# Fitting a nanobody to a surface of aromatic rings and acids

Exposed tryptophans and tyrosines offer a binder broad, greasy surfaces to cover. Acidic side chains pose a different problem, because taking them out of water is costly unless they find a polar partner. The site considered here, on a gamma-glutamylcyclotransferase AIG2-like domain-containing protein from Cytophagales, mixes both, and a nanobody has to accommodate them together.

Target sequence: MLKNARVVKEGIWLNGFSLYSAGWYPLAVRDAAAKIIGDVVMVPDAIWPQLDAYEGEDYKRVYLEQEGVWIYLFRHDPTAFPKIAAGDWLTWWAQQ

Starting nanobody: EVQLVESGGGLVQAGGSLRLSCVASGIKFLSFFMAWYRQPPGNERDWVATIYKGLPLYADSVKGRFTVSRDNAKNTLYLQMNSLEPEDTATYYCWDLVYRIWGQGTLVTVSS

Predicted complex (target, then binder):
């Protein structure tokens, strides 16, 4: 039984991704020229099937070996969504 | 300034129900990643439930008894607690992952 979901690292930069706004939540895609910043959350192992089912066909979960974290990446063309040029959801969200 | 305020705690008999509210102020919408935690007397703060976008996720100890939900029009996160047990006695905290803020907590006491 898993006891805690928690933030284990705050404010890490990930190179090679860009961020877009789906309105009230972010989505990420690969972009060799960009970077994004975010927090790392420990997810109890039992939760992963439910998360994967929820993210569904629109996202894929990718392991980033160098950083030791998983990320969900949007599978489709993101250009219909506003781009967050700084790659920073909190700052963008706080300005809305 | 973003603030979270919990309410709805109190004394309830085992088997009873309570609904907790967490009202966010200083923002236009609730963040996409919010959670409830609880701290039993003399113990560490434990995860209870998360709402991730529209997906509710639960700790095993509360699954089937508790329901987390959001009302974005009211900037309010809810925790419906049914079939309460004495082991549910704790201070319940609302948490916003995006802003990394906690509310002040609301005490729930479940008597046998």
């Amino acid at each position: 039984m898993l006891k805690n979901a928690r933030v284990v690292k705050e404010g890490i930069w990930l190179n090679g991704f860009s961020l877009y706004s789906a309105g009230w939540y972010p989505l990420a895609v690969r972009d060799a020229a960009a970077k994004i910043i975010g927090d790392v959350v420990m997810v109890p192992d039992a939760i992963w099937p439910q998360l994967d089912a929820y993210e569904g066909e629109d996202y894929k979960r990718v392991y980033l070996e160098q950083e030791g974290v998983w990320i969900y990446l949007f599978r489709h063309d993101p250009t219909a969504f506003p781009k967050i040029a700084a790659g920073d959801w909190l700052t963008w969200w706080a300005q809305q | 300034e973003v603030q979270l305020v919990e309410s709805g705690g109190g004394l309830v008999q085992a088997g009873g129900s309570l609904r907790l509210s967490c009202v966010a102020s200083g923002i236009k919408f609730l963040s996409f990643f919010m959670a409830w935690y609880r701290q039993p007397p003399g113990n560490e703060r434990d995860w209870v439930a998360t709402i991730y976008k529209g997906l509710p996720l639960y700790a095993d100890s509360v699954k089937g008894r508790f329901t987390v939900s959001r009302d974005n029009a009211k900037n309010t996160l809810y925790l419906q607690m049914n079939s309460l047990e004495p082991e549910d006695t704790a201070t319940y905290y609302c948490w916003d992952l995006v802003y990394r803020i906690w509310g002040q907590g609301t005490l729930v006491t479940v008597s046998s």

All structures and changes in binding described here come from computation, not experiment. Residues are numbered sequentially along each chain, without an antibody numbering scheme.

In the starting model, the nanobody's CDR1 loop faces target Trp24, Tyr25, Trp89 and Trp93. CDR2 follows the helical stretch from target Ile47 to Glu55, while CDR3 spans several strand residues and the helix carrying Leu90. Each candidate makes one or more replacements in the template, meaning the best nanobody so far.

## Around the target's acidic side chains

Y52P, in CDR2, is predicted to diminish binding sharply. The template's Tyr52 lies against target Leu51, Tyr54 and Glu55 and hydrogen-bonds to that glutamate. Proline has neither the aromatic ring nor the hydroxyl, and it constrains the backbone. Any of these differences could explain why the candidate has no reliable modelled position on the target.

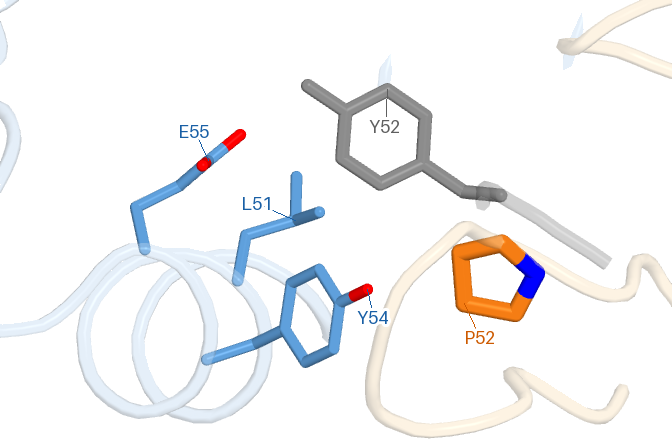
Y52P laid onto the template's pose near target Leu51, Tyr54 and Glu55, with the old side chain gray, the new one orange and target residues blue. Each close-up shows one of several predicted models, with close polar atoms joined by dashes; the discussion ignores those that don't recur across predictions.

R100G, in CDR3, underperforms severely in silico. The nanobody's Arg100 rests against target Glu10 and forms a salt bridge with Asp39. With glycine, the complex cannot be modelled with confidence, which suggests that this acidic patch needs a long, positively charged partner.

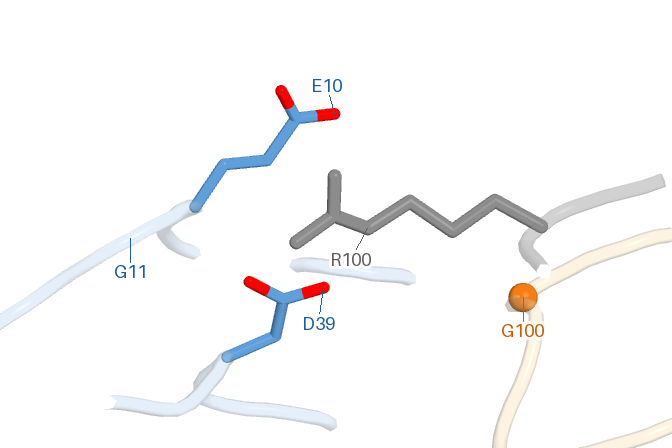
R100G beside target Glu10, Gly11 and Asp39.

## CDR2 and the aromatic patches

T50M, in CDR2, is predicted to boost binding and becomes the template. The nanobody's Thr50 has no lasting contact with the target, whereas the longer methionine just reaches target Ala5 and Val43. Its neighbours adjust: nanobody Trp47 trades target Ile47 for Pro44, Leu57 gains target Leu51, and Leu55 loses target Gln50. The benefit may lie in this repacking as much as in methionine's own light touch.

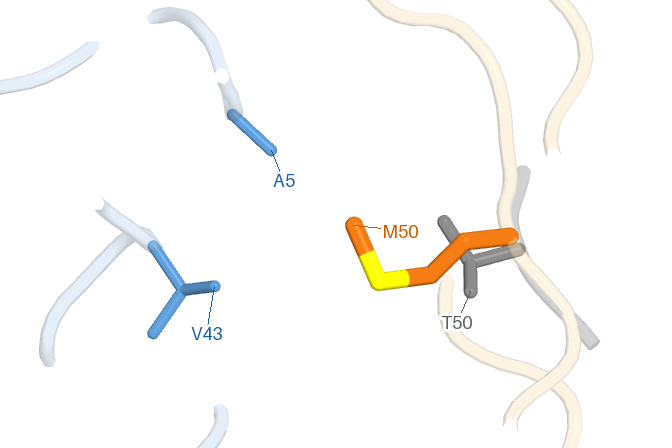
T50M with target Ala5 and Val43.

Pairing Y52F with L55M, both in CDR2, gives a candidate that underperforms in silico. The nanobody's Phe52 still covers target Leu51 and Tyr54, but without a hydroxyl it loses the hydrogen bond to Glu55. Its Met55 keeps target Tyr54 and exchanges Leu51 for Gln50. The missing bond is a plausible cost, though this pair cannot separate the two effects.

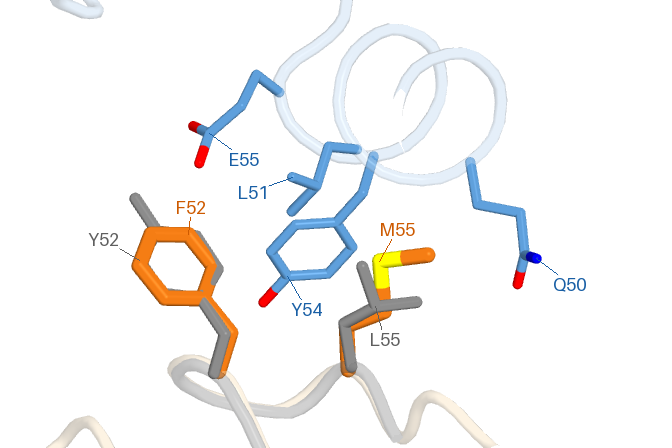
Y52F and L55M among target Gln50, Leu51, Tyr54 and Glu55.

G54Y in CDR2 and Y99F in CDR3 together leave predicted binding about level, so the template stays. The new tyrosine keeps glycine's backbone hydrogen bond to target Tyr54 and adds contact with target Trp24. The nanobody's Phe99 holds on to target Trp93 and Ala94 but lets go of Leu90. The replacements may each be neutral, or they may offset one another.

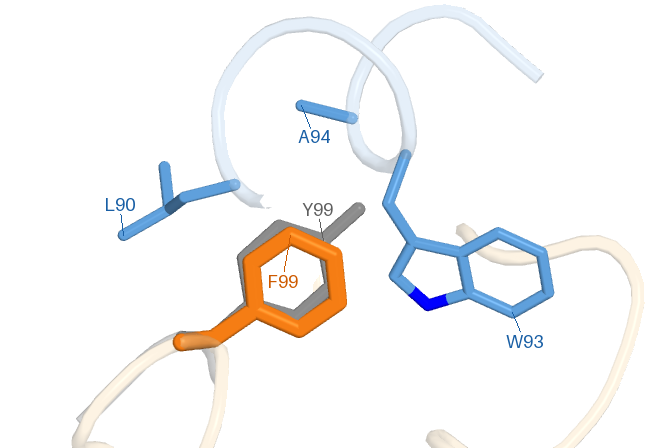
Y99F next to target Leu90, Trp93 and Ala94.

With F32P in CDR1 and G54L in CDR2, predicted binding is greatly diminished. The nanobody's Phe32 nestles among target Trp24, Tyr25, Pro26 and Trp89, while proline reaches only Trp24 and Tyr25. Its Leu54 keeps the backbone bond and lies against target Trp24 and Tyr54, but framework Trp47 loses target Asn4, Ala5 and Pro44. Despite small gains elsewhere, the pair appears to loosen separate parts of the interface.

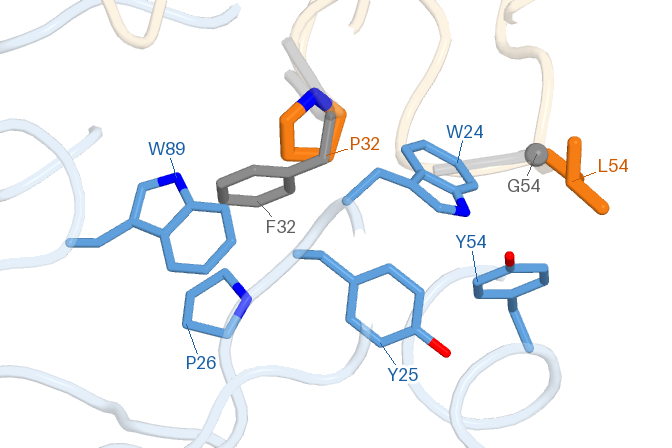
F32P and G54L with target Trp24, Tyr25, Pro26, Tyr54 and Trp89.

## The strand face and the surrounding loops

L97G, in CDR3, outperforms the template in silico and is carried forward. The nanobody's Leu97 leans on target Val41, whereas glycine merely grazes target Asp39. Nanobody Phe33 now meets Val41 instead, and framework Arg70 loses target Trp24. Removing the leucine may make room for the phenylalanine or let the loop relax, so a side chain that touches the target is not necessarily helping.

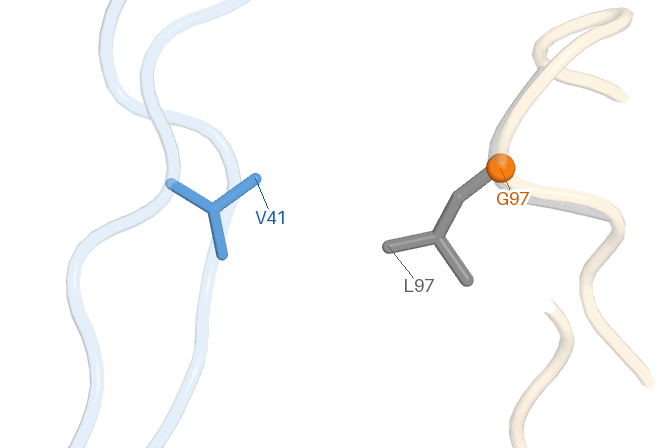
L97G near target Val41.

The combination of L57F in CDR2 and R100T in CDR3 is predicted to diminish binding steeply, and it yields no dependable model of the complex. The template's Leu57 fits against target Ile47, Gln50 and Leu51, where a rigid ring might crowd the helix. Threonine cannot supply the salt bridge to target Asp39. Because losing arginine was already costly alone, little can be concluded about the phenylalanine.

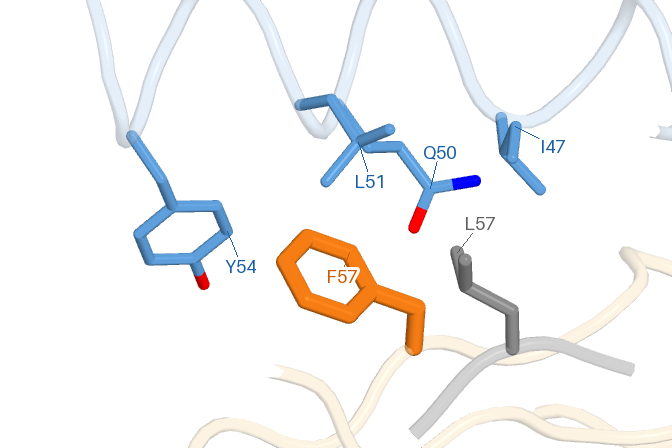
L57F beside target Ile47, Gln50, Leu51 and Tyr54.

F32P in CDR1, joined by M50T in CDR2, underperforms by a wide margin in silico. The pair removes the ring that sits among target Trp24, Tyr25, Pro26 and Trp89, and it reverts the helpful methionine near target Ala5. Both losses could contribute, but the predicted placement is too uncertain to show how.

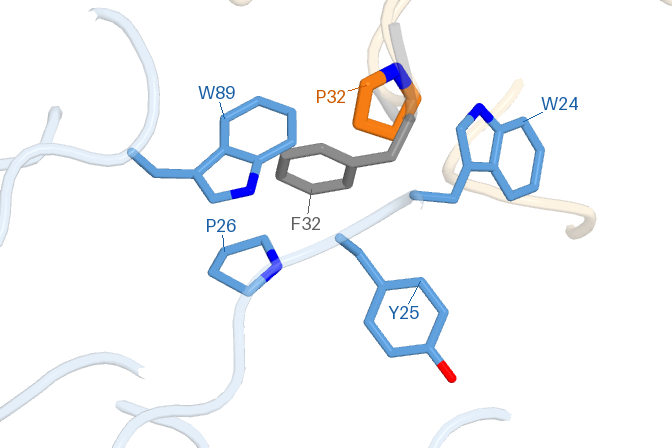
F32P with target Trp24, Tyr25, Pro26 and Trp89.

A large drop in predicted binding follows K28T and F32P, both in CDR1. The template's Lys28 hydrogen-bonds to the backbone of target Gln96, a reach that threonine may lack, and this candidate finds no convincing pose. Every candidate containing F32P has fared poorly, which points to the lost aromatic ring or proline's stiffness, although F32P is never tested alone.

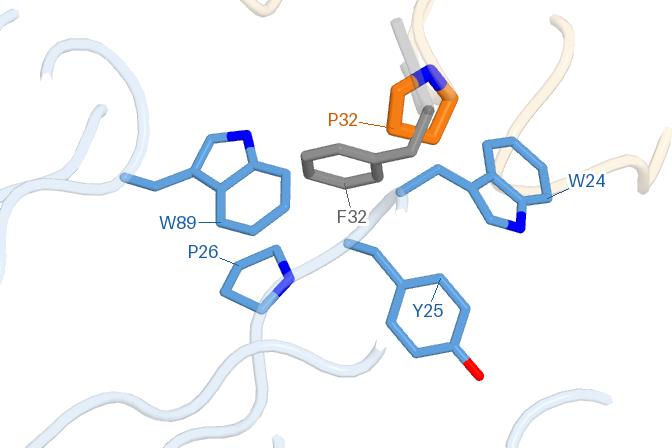
F32P facing target Trp24, Tyr25, Pro26 and Trp89.

Y52K in CDR2 with R100T in CDR3 falls far behind in silico, underperforming with no trustworthy arrangement of the two proteins. Lysine could in principle pair with target Glu55, but it lacks tyrosine's flat surface for target Leu51 and Tyr54. Threonine meanwhile leaves target Asp39 without its salt bridge, so the lysine's own effect is unknown.

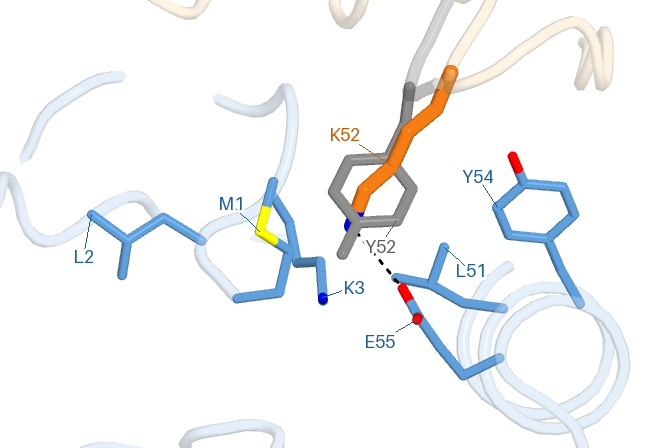
Y52K with target Met1, Leu2, Lys3, Leu51, Tyr54 and Glu55.

## The edges of CDR1 and CDR2

S31L in CDR1 and M50L in CDR2 are together predicted to diminish binding heavily. The nanobody's Ser31 brushes target Trp93, its leucine substitute brushes Trp24, and either residue at position 50 only skims target Ala5. The larger changes occur in CDR3, where Val98 loses target Trp89 and Leu90, and Tyr99 loses target Trp93. One or both leucines may shift how the nanobody sits, drawing that loop away from the helix.

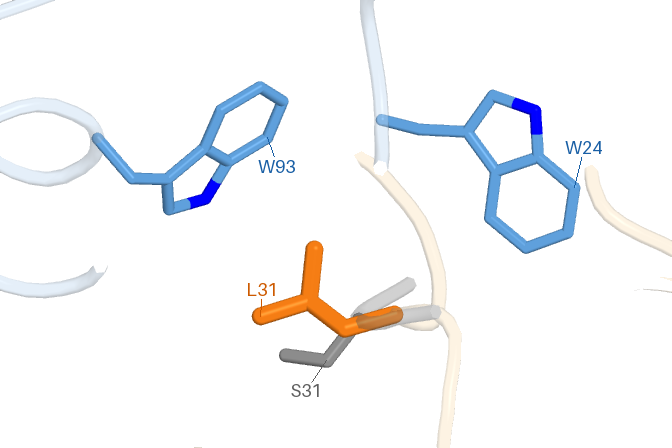
S31L with target Trp24 and Trp93.

The candidate carrying F29H in CDR1 and P56N in CDR2 underperforms in silico. Histidine keeps phenylalanine's contact with target Trp93, and asparagine, like proline, only glances off target Gln50. Nanobody Lys53 does lose target Trp24, but these modest differences do not clearly explain the result.

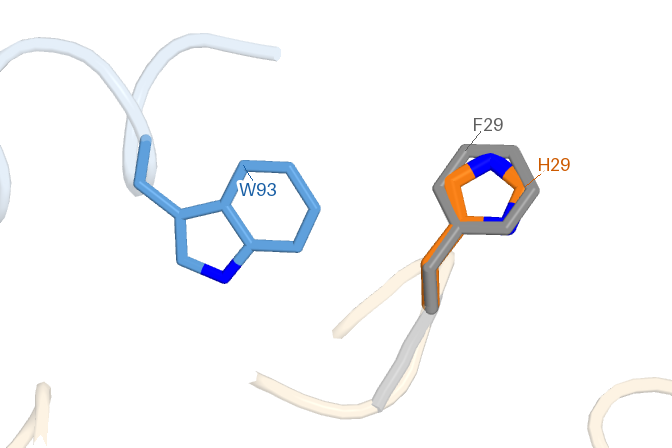
F29H against target Trp93.

A59V, in CDR2, makes no appreciable difference to predicted binding and is not kept. The nanobody's Ala59 has no persistent target contact, and valine only just reaches target Lys3, while framework Arg70 regains target Trp24. A little extra hydrocarbon beside an exposed lysine probably has little to offer.

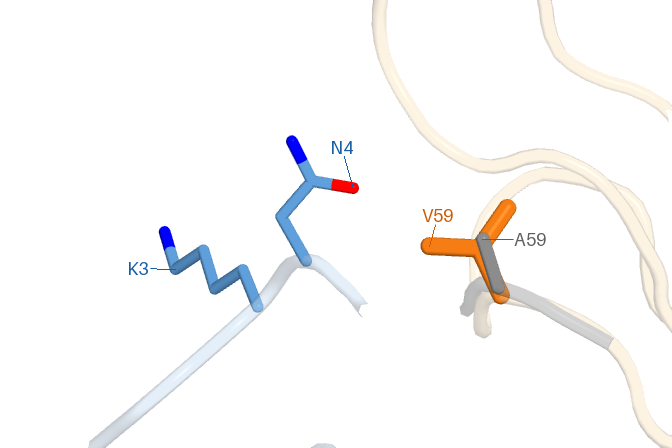
A59V near target Lys3 and Asn4.

## Across the helices and the acidic patch

Y52S in CDR2 plus R100W in CDR3 underperforms drastically in silico, leaving the binding pose unresolved. Serine has a hydroxyl but is probably too short to bring it to target Glu55 or to cover Leu51 and Tyr54. Tryptophan offers bulk but no positive charge for target Glu10 and Asp39. Each preserves only part of the original residue's chemistry.

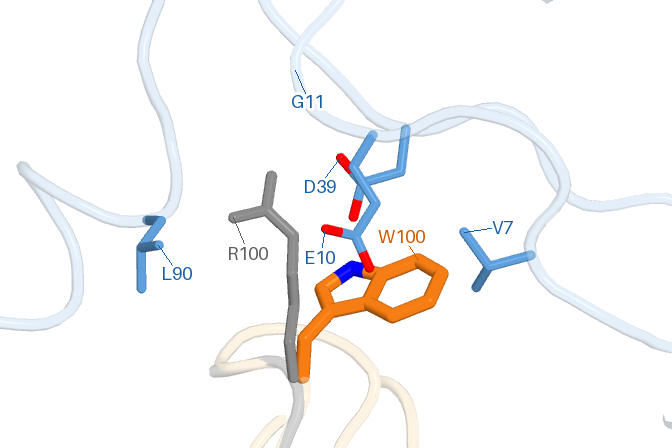
R100W laid onto the template's pose, with target Val7, Glu10, Gly11, Asp39 and Leu90.

On its own, L55M in CDR2 is predicted to diminish binding. Methionine retains leucine's contacts with target Leu51 and Tyr54 and adds Gln50, while target Trp24 gains nanobody Arg70 and loses Lys53. The contacts give no clear cause, though branched leucine may fit the helix at a lower cost in flexibility. This replacement could therefore also account for some of the earlier loss alongside Y52F.

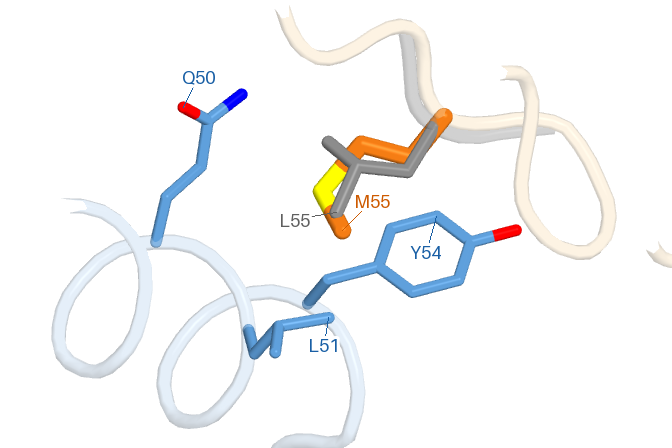
L55M against target Gln50, Leu51 and Tyr54.

F29R in CDR1 and Y99F in CDR3 together outperform the template in silico, and both are adopted. Where nanobody Phe29 meets only target Trp93, arginine reaches Trp24 as well, and its flat, charged tip is chemically well suited to tryptophan rings. The nanobody's Phe99 keeps tyrosine's contacts with target Leu90, Trp93 and Ala94, and framework Arg70 returns to target Trp24. The arginine is an appealing explanation, but neither replacement is tested alone.

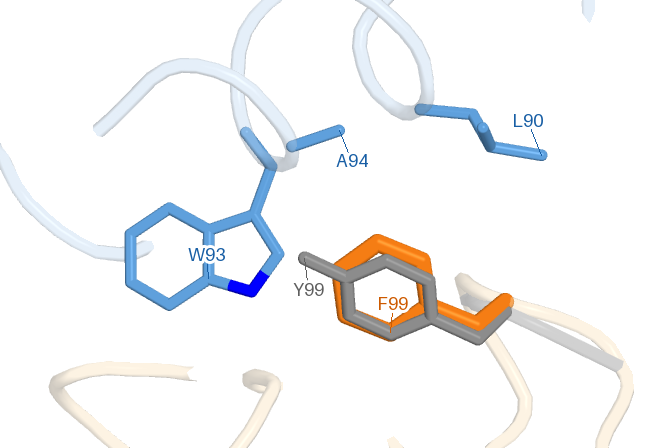
Y99F alongside target Leu90, Trp93 and Ala94.

Combining Y52R in CDR2 with V98P in CDR3 is predicted to diminish binding. Arginine forms a salt bridge with target Glu55 but gives up tyrosine's contact with Leu51 and Tyr54. Proline keeps valine's contact with target Trp89 and loses Leu90. The new charge pair apparently does not repay the nonpolar contact lost across the two positions.

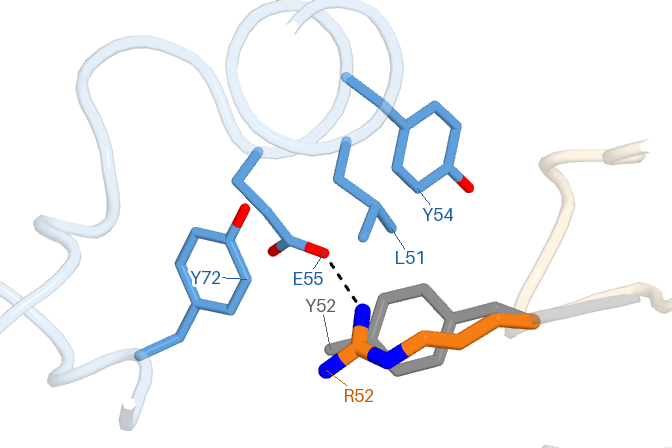
Y52R with target Leu51, Tyr54, Glu55 and Tyr72.

## What this target wants from a binder

The best design carries F29R, T50M, L97G and Y99F. It far outperforms the starting nanobody in silico, and its interface is modelled with confidence.

Best design: EVQLVESGGGLVQAGGSLRLSCVASGIKRLSFFMAWYRQPPGNERDWVAMIYKGLPLYADSVKGRFTVSRDNAKNTLYLQMNSLEPEDTATYYCWDGVFRIWGQGTLVTVSS

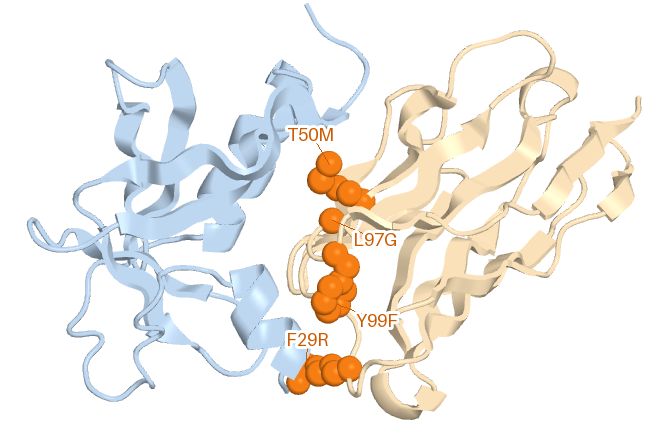
The whole final complex, with the target pale blue, the nanobody pale orange and the side chains that differ from the start shown as orange spheres.

The predictions favor tyrosine at nanobody position 52, where it covers target Leu51 and Tyr54 while bonding to Glu55, and arginine at 100, facing target Glu10 and Asp39. Every candidate that changes either does worse, and each position proves sensitive to a single replacement. The case for phenylalanine at 32, in the target's aromatic cluster, is consistent but rests on paired replacements with proline.

Around these anchors, the models prefer methionine at nanobody position 50, leucine at 55 and glycine at 97, which appears to leave target Val41 to nanobody Phe33. Arg29 and Phe99 are favored as a pair along the target's tryptophan-rich surface. The modelled interface also keeps nanobody Val98 against target Trp89 and Leu90, Lys53 paired with target Glu55, and framework Tyr37 and Trp47 beside target Ala5.

The predictions argue against proline at nanobody positions 32 and 52, uncharged residues at 100, and leucines at 31 and 50 together. They also caution against adding bulk simply to touch more of the target: an extra contact does not always help, and one of the predicted gains comes from removing a side chain.